A nanobody against an archaeal aspartic protease

The binder covers a surface of strands and loops on an archaeal clan AA aspartic protease, where exposed nonpolar side chains lie beside acidic and basic ones.

Target sequence: MNPYFLDDIPVLEVIIKNPVMNKVFPSEGTVIAILDTGFEGFLLIPEDVFKQLSFDELSLEQRELILANSLSIRSTGTFGEVVIPSLKNRFDGFIETIKGIEEIVVGTELIEKLRLTLDYCTRRIEVKSCKEV

Starting nanobody: QVQLQESGGGLVQPGGSLRLSCIASGRTEDILAIGWFRQVPGKERTFVSGILWSIDPTYYVNSVKGRFTISRDRAKNTVYLQMNSLKPEDTAVYYCAARDEDTDEYYWGQGTQVTVSS

Predicted structure:
């Protein structure tokens, strides 16, 4: 499924994996992730998704996330995989969670590995892997 | 297509050390991750530690972090698990497992027994 706008929000369909414990979310199909150039990480996921992937069983690291009002909050995470079926490609990066997050969010650490075009005039999104230039 | 051969298990006193080895052969260029799982009789295998083949991240469950160290020697297609400060609860059969790029399934070794007993 190609990327698209959902209520003016650019979204991407992804599959999330814990590569060392062979855990996958969702169990079937894909899940919607918000493309957010304001998130300076790789992937932010809800706590229940983090637990379903068994990331909470691993030794974890913390990062500091800066909120819009210059306050900070600590995230907890570890490395994992994101599969983007529309690109037929996968990416490795730091997958993290914070309390109260209900959305899956793709940040600049993943976006920087892509050629991304957001055309609000035509409501079209084009995504290509930099690897297939 | 990937074959795994474990070694290094045995009997050790609490607080002792063992080093497990896992040699991979066959189509090793497709390996994505190699790790160690352990199994106590009557229970399912559980993850212990893992390493990605092409990049540096290593993984540990909380109960072994700081006591166990995973490493690899790519020239020998070998993964090591250095197990220090062993406890009776570490007693299990330890399996090496590899996952390739094309499947979500593991290739498994035959297992090696680790027994920690006073």
């Amino acid at each position: 499924m190609n990327p698209y706008f959902l209520d003016d929000i650019p979204v991407l369909e992804v599959i999330i994996k814990n590569p060392v414990m062979n855990k996958v979310f969702p169990s079937e199909g894909t899940v919607i992730a918000i493309l957010d150039t304001g998130f300076e990480g790789f992937l932010l996921i809800p706590e229940d998704v983090f637990k379903q992937l068994s990331f909470d069983e691993l030794s974890l690291e913390q990062r500091e996330l800066i909120l819009a009002n210059s306050l900070s909050i600590r995230s907890t995470g570890t490395f994992g995989e994101v599969v983007i079926p529309s690109l037929k490609n996968r990416f490795d990066g730091f997958i993290e969670t914070i309390k109260g997050i209900e959305e899956i969010v793709v940040g600049t650490e993943l976006i920087e590995k892509l050629r991304l075009t957001l055309d609000y005039c035509t409501r079209r999104i084009e995504v290509k892997s930099c690897k297939e230039v | 297509q990937v074959q795994l051969q474990e070694s290094g298990g045995g009997l050790v006193q609490p607080g002792g050390s063992l080093r497990l080895s896992c040699i991979a052969s066959g189509r090793t260029e497709d390996i994505l991750a190699i790790g160690w799982f352990r199994q106590v009789p009557g229970k399912e295998r559980t993850f212990v530690s893992g390493i990605l083949w092409s990049i540096d991240p290593t993984y540990y469950v909380n109960s072994v972090k700081g006591r166990f160290t995973i490493s690899r020697d790519r020239a020998k297609n070998t993964v090591y698990l250095q197990m220090n400060s062993l406890k009776p609860e570490d007693t299990a059969v330890y399996y090496c497992a590899a996952r390739d790029e094309d499947t979500d399934e593991y290739y498994w070794g035959q297992g090696t027994q680790v027994t920690v007993s006073s």

On the target, the P19–V20–M21 loop, L58 and F79 supply the nonpolar surface, bordered by N22, S59 and the charged strand residues K17, E81, R90 and D92. Numbering is sequential along each chain and follows no antibody scheme. All structures and effects here are computed, not measured, with each effect drawn from a comparison of modelled interfaces. Every round makes replacements in the nanobody and compares the result with the running best.

Round 1. Problem: What happens to binding in the R99W variant? Solution: It likely goes down sharply. In CDR3, R99 hydrogen-bonds to the target's P19 backbone and rests against N22. Tryptophan yields no reliable pose, perhaps because its rigid ring is too bulky here. The starting design remains the running best.

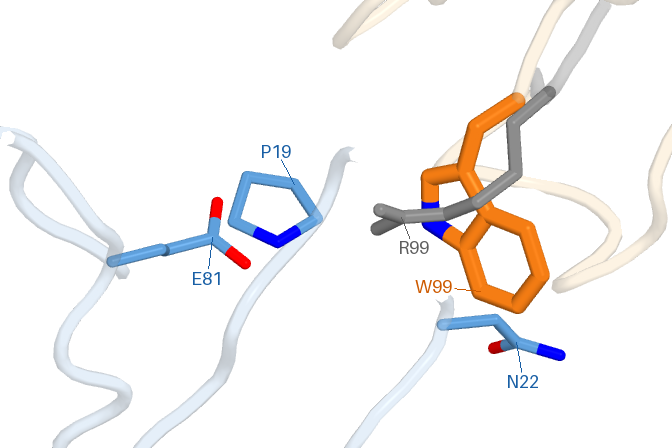
R99W near target P19, N22 and E81, with the old side chain gray, the new one orange and target residues blue. Throughout, dashed lines are the polar contacts of just the one model drawn; some don't hold up in repeat predictions, and the text doesn't count them.

Round 2. Problem: Does the I55L variant outperform the running best at binding? Solution: No, it is predicted to underperform and is set aside. I55, in CDR2, leans against target D92. With leucine the model cannot place the binder reliably, and the contacts leave this sensitivity unexplained.

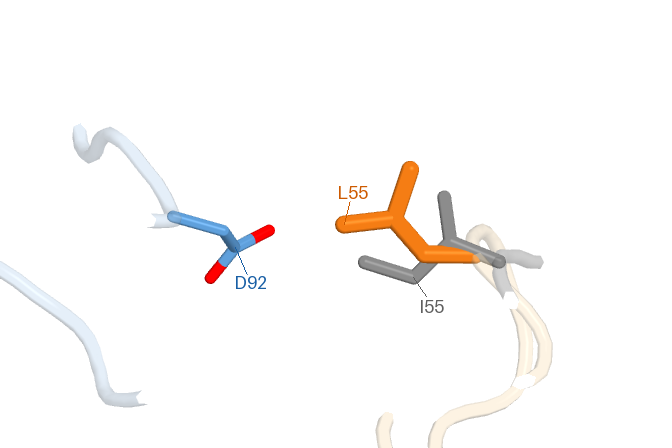
I55L near target D92, with the variant laid onto the earlier design's pose.

Round 3. Problem: Does Y106E impair binding to the target? Solution: No; predicted binding is left intact. Y106, in CDR3, hydrogen-bonds to the target's P19 and V20 backbone. Glutamate bonds to target N22 instead, while binder D104 loses its bond to that residue. The exchange seems roughly even, and tyrosine stays.

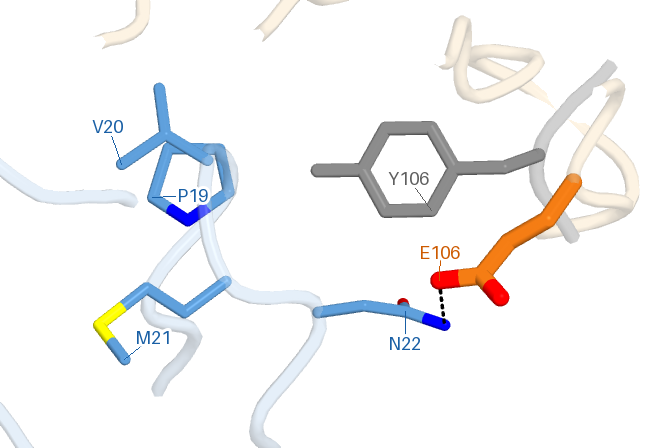
Y106E beside target P19, V20, M21 and N22.

Round 4. Problem: What happens to binding in the L32K variant? Solution: It likely goes up greatly. In CDR1, leucine lies against target R90, whereas lysine forms salt bridges with target E81 and D92. A positive charge plausibly suits these acids better than a hydrocarbon does. Binder N62 also gains backbone bonds to target E57 and S59. This becomes the running best.

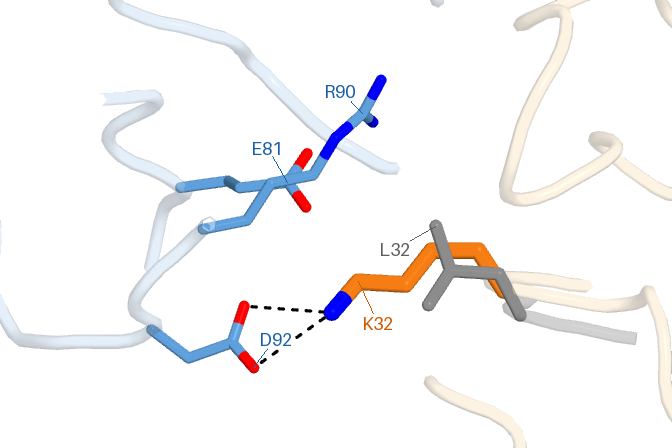
L32K among target E81, R90 and D92.

Round 5. Problem: Does the E101I variant outperform the running best? Solution: No, they are predicted to perform alike. This CDR3 position bonds to target R90 through its own backbone, which isoleucine can do equally well. The replacement is not adopted in this round.

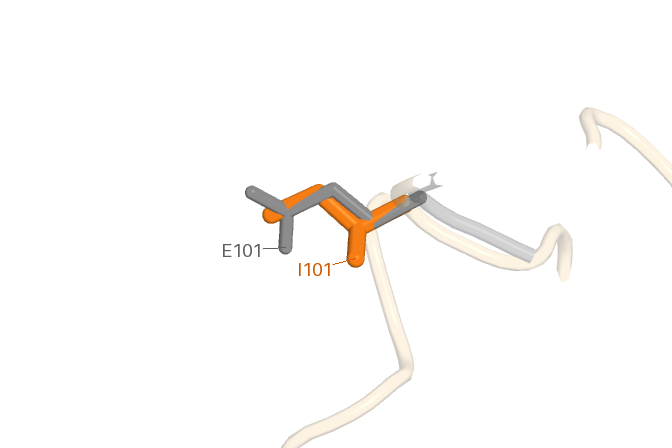
E101I, with no target residue close enough to be drawn.

Round 6. Problem: Does R99Q impair binding? Solution: Yes, predicted binding is severely impaired. Binder R99 by now touches target P19 and forms a salt bridge with E81. Glutamine offers only a hydrogen bond to target N22, and binder K32 loses target D92. Glutamine apparently supplies neither charge nor enough nonpolar contact, so arginine stays.

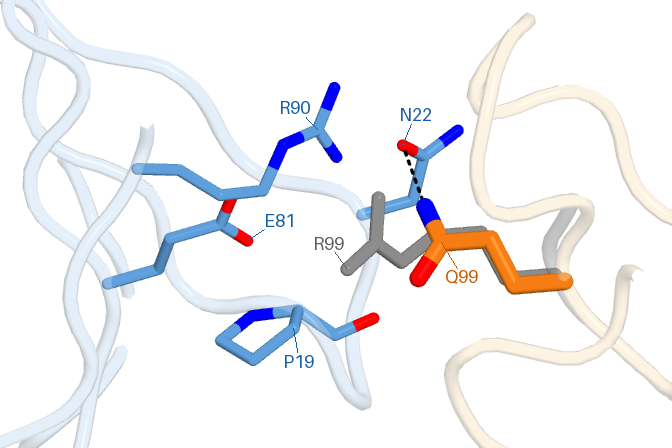
R99Q near target P19, N22, E81 and R90.

Round 7. Problem: What happens to binding in the Y106D variant? Solution: It likely falls steeply, so tyrosine stays. Tyrosine bonds to the target's V20 and N22 backbone; aspartate makes no lasting contact, and binder K32 again loses target D92. Since glutamate was tolerated, albeit in an earlier design, short reach is a likelier cause than negative charge.

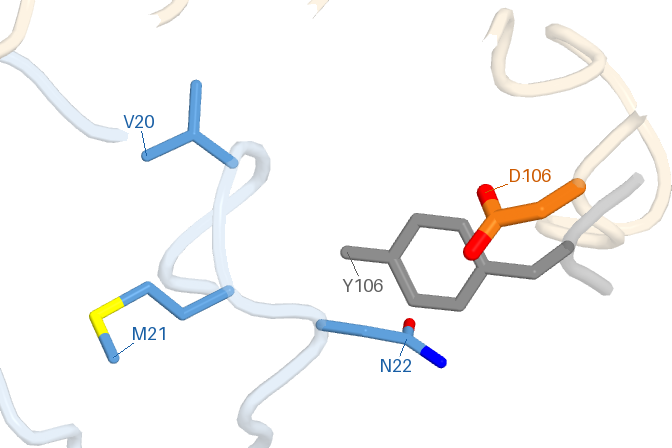
Y106D beside target V20, M21 and N22.

Round 8. Problem: Does G50A+I55V outperform the running best? Solution: No, it is predicted to underperform, and the pair is dropped. Within CDR2, alanine meets target V20 more fully than glycine does, but the shorter valine loses touch with target D92. This round cannot separate their effects.

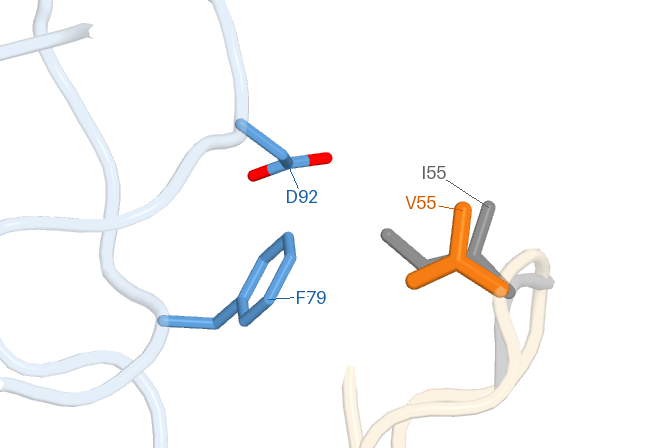
I55V near target F79 and D92.

Round 9. Problem: Does L52Y impair binding? Solution: No; modelled binding is left intact. In CDR2, tyrosine preserves leucine's contact with target P19, reaches F79 and hydrogen-bonds to D92. Binder N62 meanwhile loses its bond to target S59, which may offset those gains. Leucine stays.

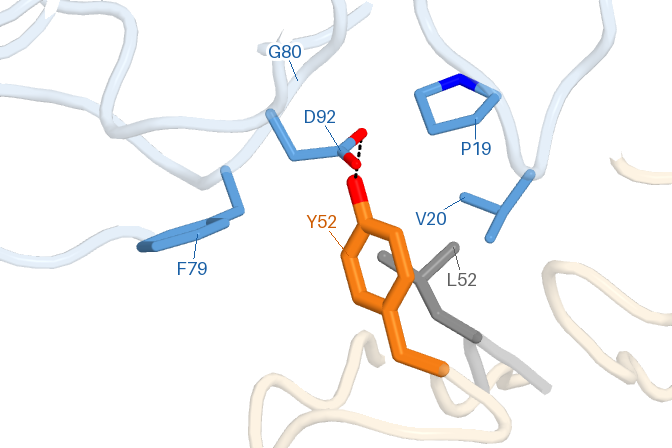
L52Y near target P19, V20, F79 and D92.

Round 10. Problem: What happens to binding in the R99I+E101I variant? Solution: It likely goes up, giving a new running best. I99 surrenders arginine's polar bonds but nestles against target V20 and N22, and removes a positive charge near target K17 and R90. I101 only grazes target R90, and binder K32 loses target D92. Because E101I alone was neutral, R99I probably drives the gain, though the two may cooperate. A compact nonpolar side chain seems to fit where tryptophan and glutamine do not.

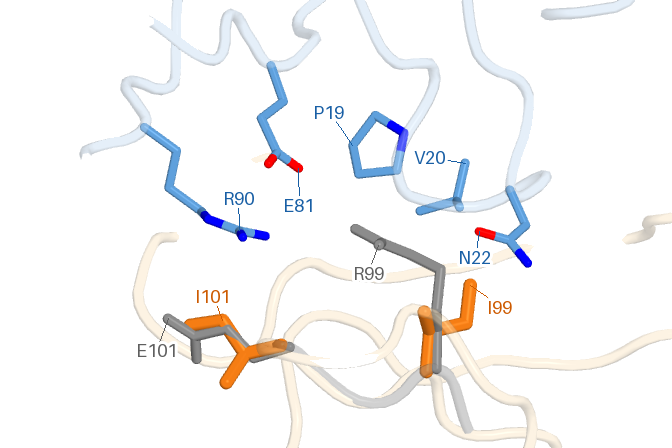
R99I+E101I with target P19, V20, N22, E81 and R90.

Round 11. Problem: Does the D104L variant outperform the running best? Solution: No, it is predicted to underperform by far. Leucine keeps this CDR3 position's backbone bond to target N22 but swaps the salt bridge with target K17 for simple contact. That lysine appears to need a counter-charge, even though binder K32 regains target D92. Aspartate stays.

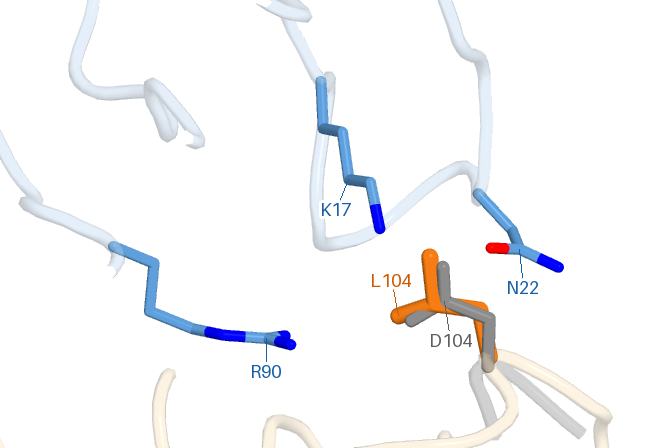
D104L near target K17, N22 and R90.

Round 12. Problem: Does Y59E impair binding? Solution: Yes, predicted binding is heavily impaired. The CDR2 tyrosine lies against target V20 and F79. Glutamate still bonds to the F79 backbone and adds a bond to target T78, but loses the packing with F79. A charge is probably a poor substitute for a ring in this nonpolar patch, and tyrosine stays.

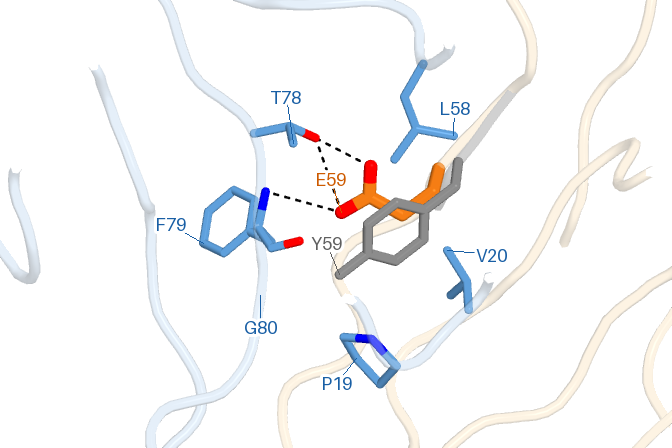
Y59E among target V20, L58, T78 and F79.

Round 13. Problem: What happens to binding in the K32T variant? Solution: It likely drops sharply, so lysine stays. Lysine touches target P19 and pairs with E81, while the short, neutral threonine merely brushes E81. Binder N62 also loses its bonds to target E57. The salt bridge seems to outweigh any repulsion from target K17 and R90.

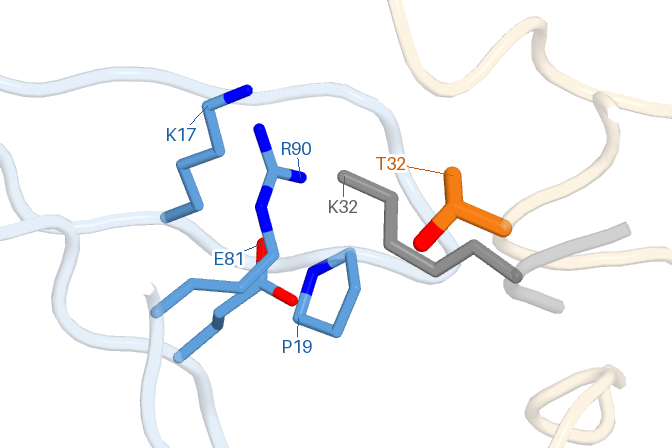
K32T near target K17, P19, E81 and R90.

Round 14. Problem: Does the W53V variant outperform the running best? Solution: Yes, it is predicted to outperform, and it takes over. Neither side chain at this CDR2 position makes lasting contact with the target. However, binder L52 now touches target D92, binder S54 hydrogen-bonds to it, and binder I55 reaches target F79. Removing the bulky ring may let the loop settle closer.

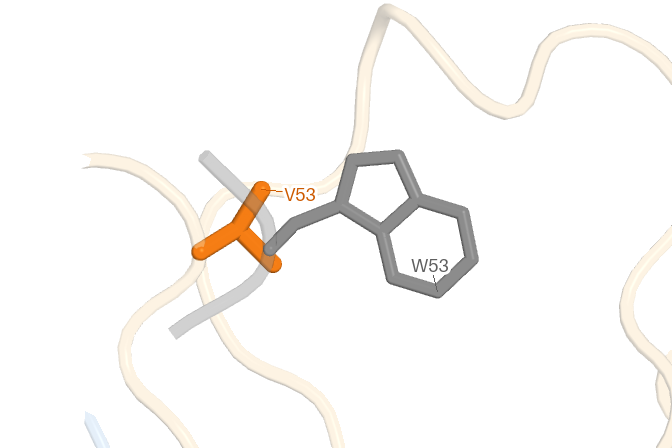
W53V, with no target residue near enough to be drawn.

Round 15. Problem: Does E29D+D30I+A33S+P57A impair binding? Solution: No, it improves predicted binding and becomes the running best. In CDR1, positions 29 and 30 stay clear of the target, while serine keeps alanine's contact with target V20 and adds a hydrogen bond to the P19 backbone. In CDR2, A57 touches target F79 as proline did. The new bond may help, but no variant isolates it.

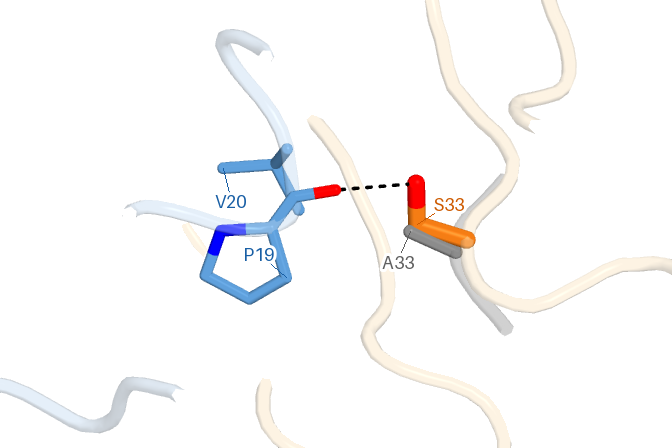
A33S beside target P19 and V20.

Round 16. Problem: What happens to binding in the S54N variant? Solution: It likely stays put. In CDR2, serine hydrogen-bonds to target D92, whereas asparagine hardly reaches it. That bond therefore seems dispensable, though serine is kept.

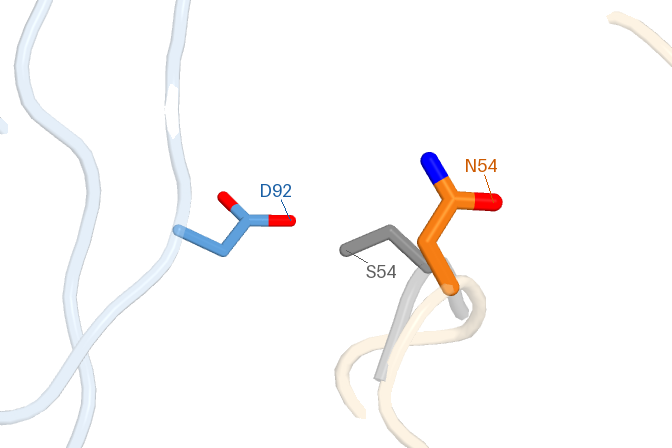
S54N near target D92.

Round 17. Problem: Does I55V alone outperform the running best? Solution: No, they are predicted to perform alike, and isoleucine stays. Valine loses target D92 but holds on to F79, a contact absent in round 8. The earlier decline may reflect G50A or a differently seated loop.

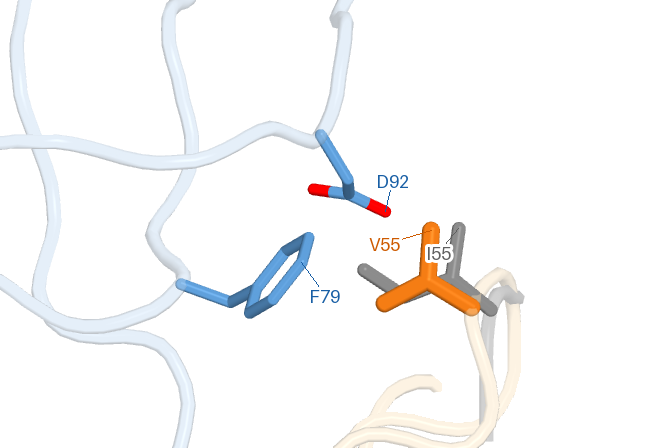
I55V near target F79 and D92.

Round 18. Problem: Does I55K impair binding? Solution: No; predicted binding is left intact. Lysine lies against target F79 and D92 as isoleucine does, forms no salt bridge, and brings its charge near target K113. Its hydrocarbon stem probably stands in for isoleucine, which is retained.

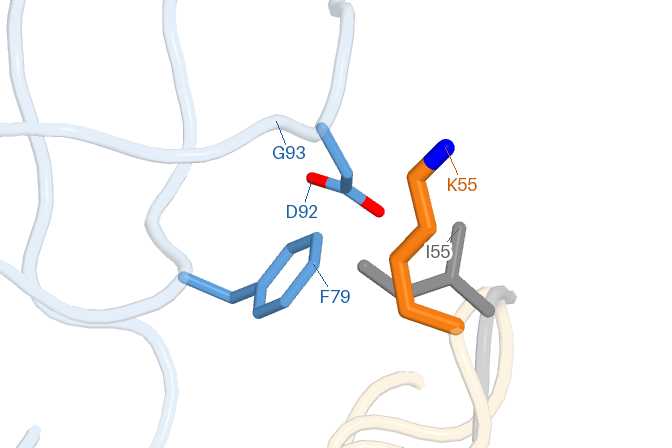
I55K near target F79, D92 and G93.

The overall best is the round 15 design, carrying E29D+D30I+L32K+A33S+W53V+P57A+R99I+E101I. Its interface is modelled with confidence, and it is predicted to bind far better than the start.

Final nanobody: QVQLQESGGGLVQPGGSLRLSCIASGRTDIIKSIGWFRQVPGKERTFVSGILVSIDATYYVNSVKGRFTISRDRAKNTVYLQMNSLKPEDTAVYYCAAIDIDTDEYYWGQGTQVTVSS

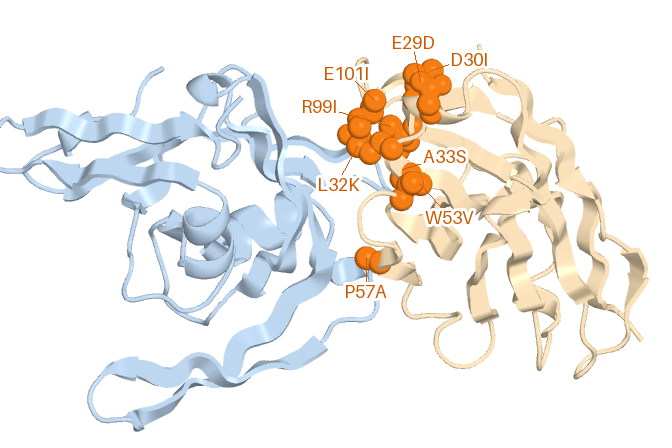
The final complex, with the target pale blue, the binder pale orange and side chains that differ from the start as orange spheres.

The predictions favor a binder that covers the target's nonpolar patch and matches the charges around it. Binder Y59 supplies a ring against target V20, L58 and F79, and a compact hydrophobic residue such as I99 suits target V20 and N22. A long positive side chain at binder position 32 pairs with target E81, and an acid at 104 pairs with target K17. Position 106 appears to need enough length to reach target N22, and a small residue at 53 seems to help CDR2 settle. Framework residues F47, Y60 and N62 also contact the target, but are untested.

The predictions disfavor tryptophan or glutamine at binder position 99, glutamate at 59, aspartate at 106, and removing the charge at 32 or 104. Positions 54 and 55 are more forgiving in the final design, although leucine at 55 fares poorly in the starting one. Extra bonds to target D92 do not by themselves ensure better predicted binding.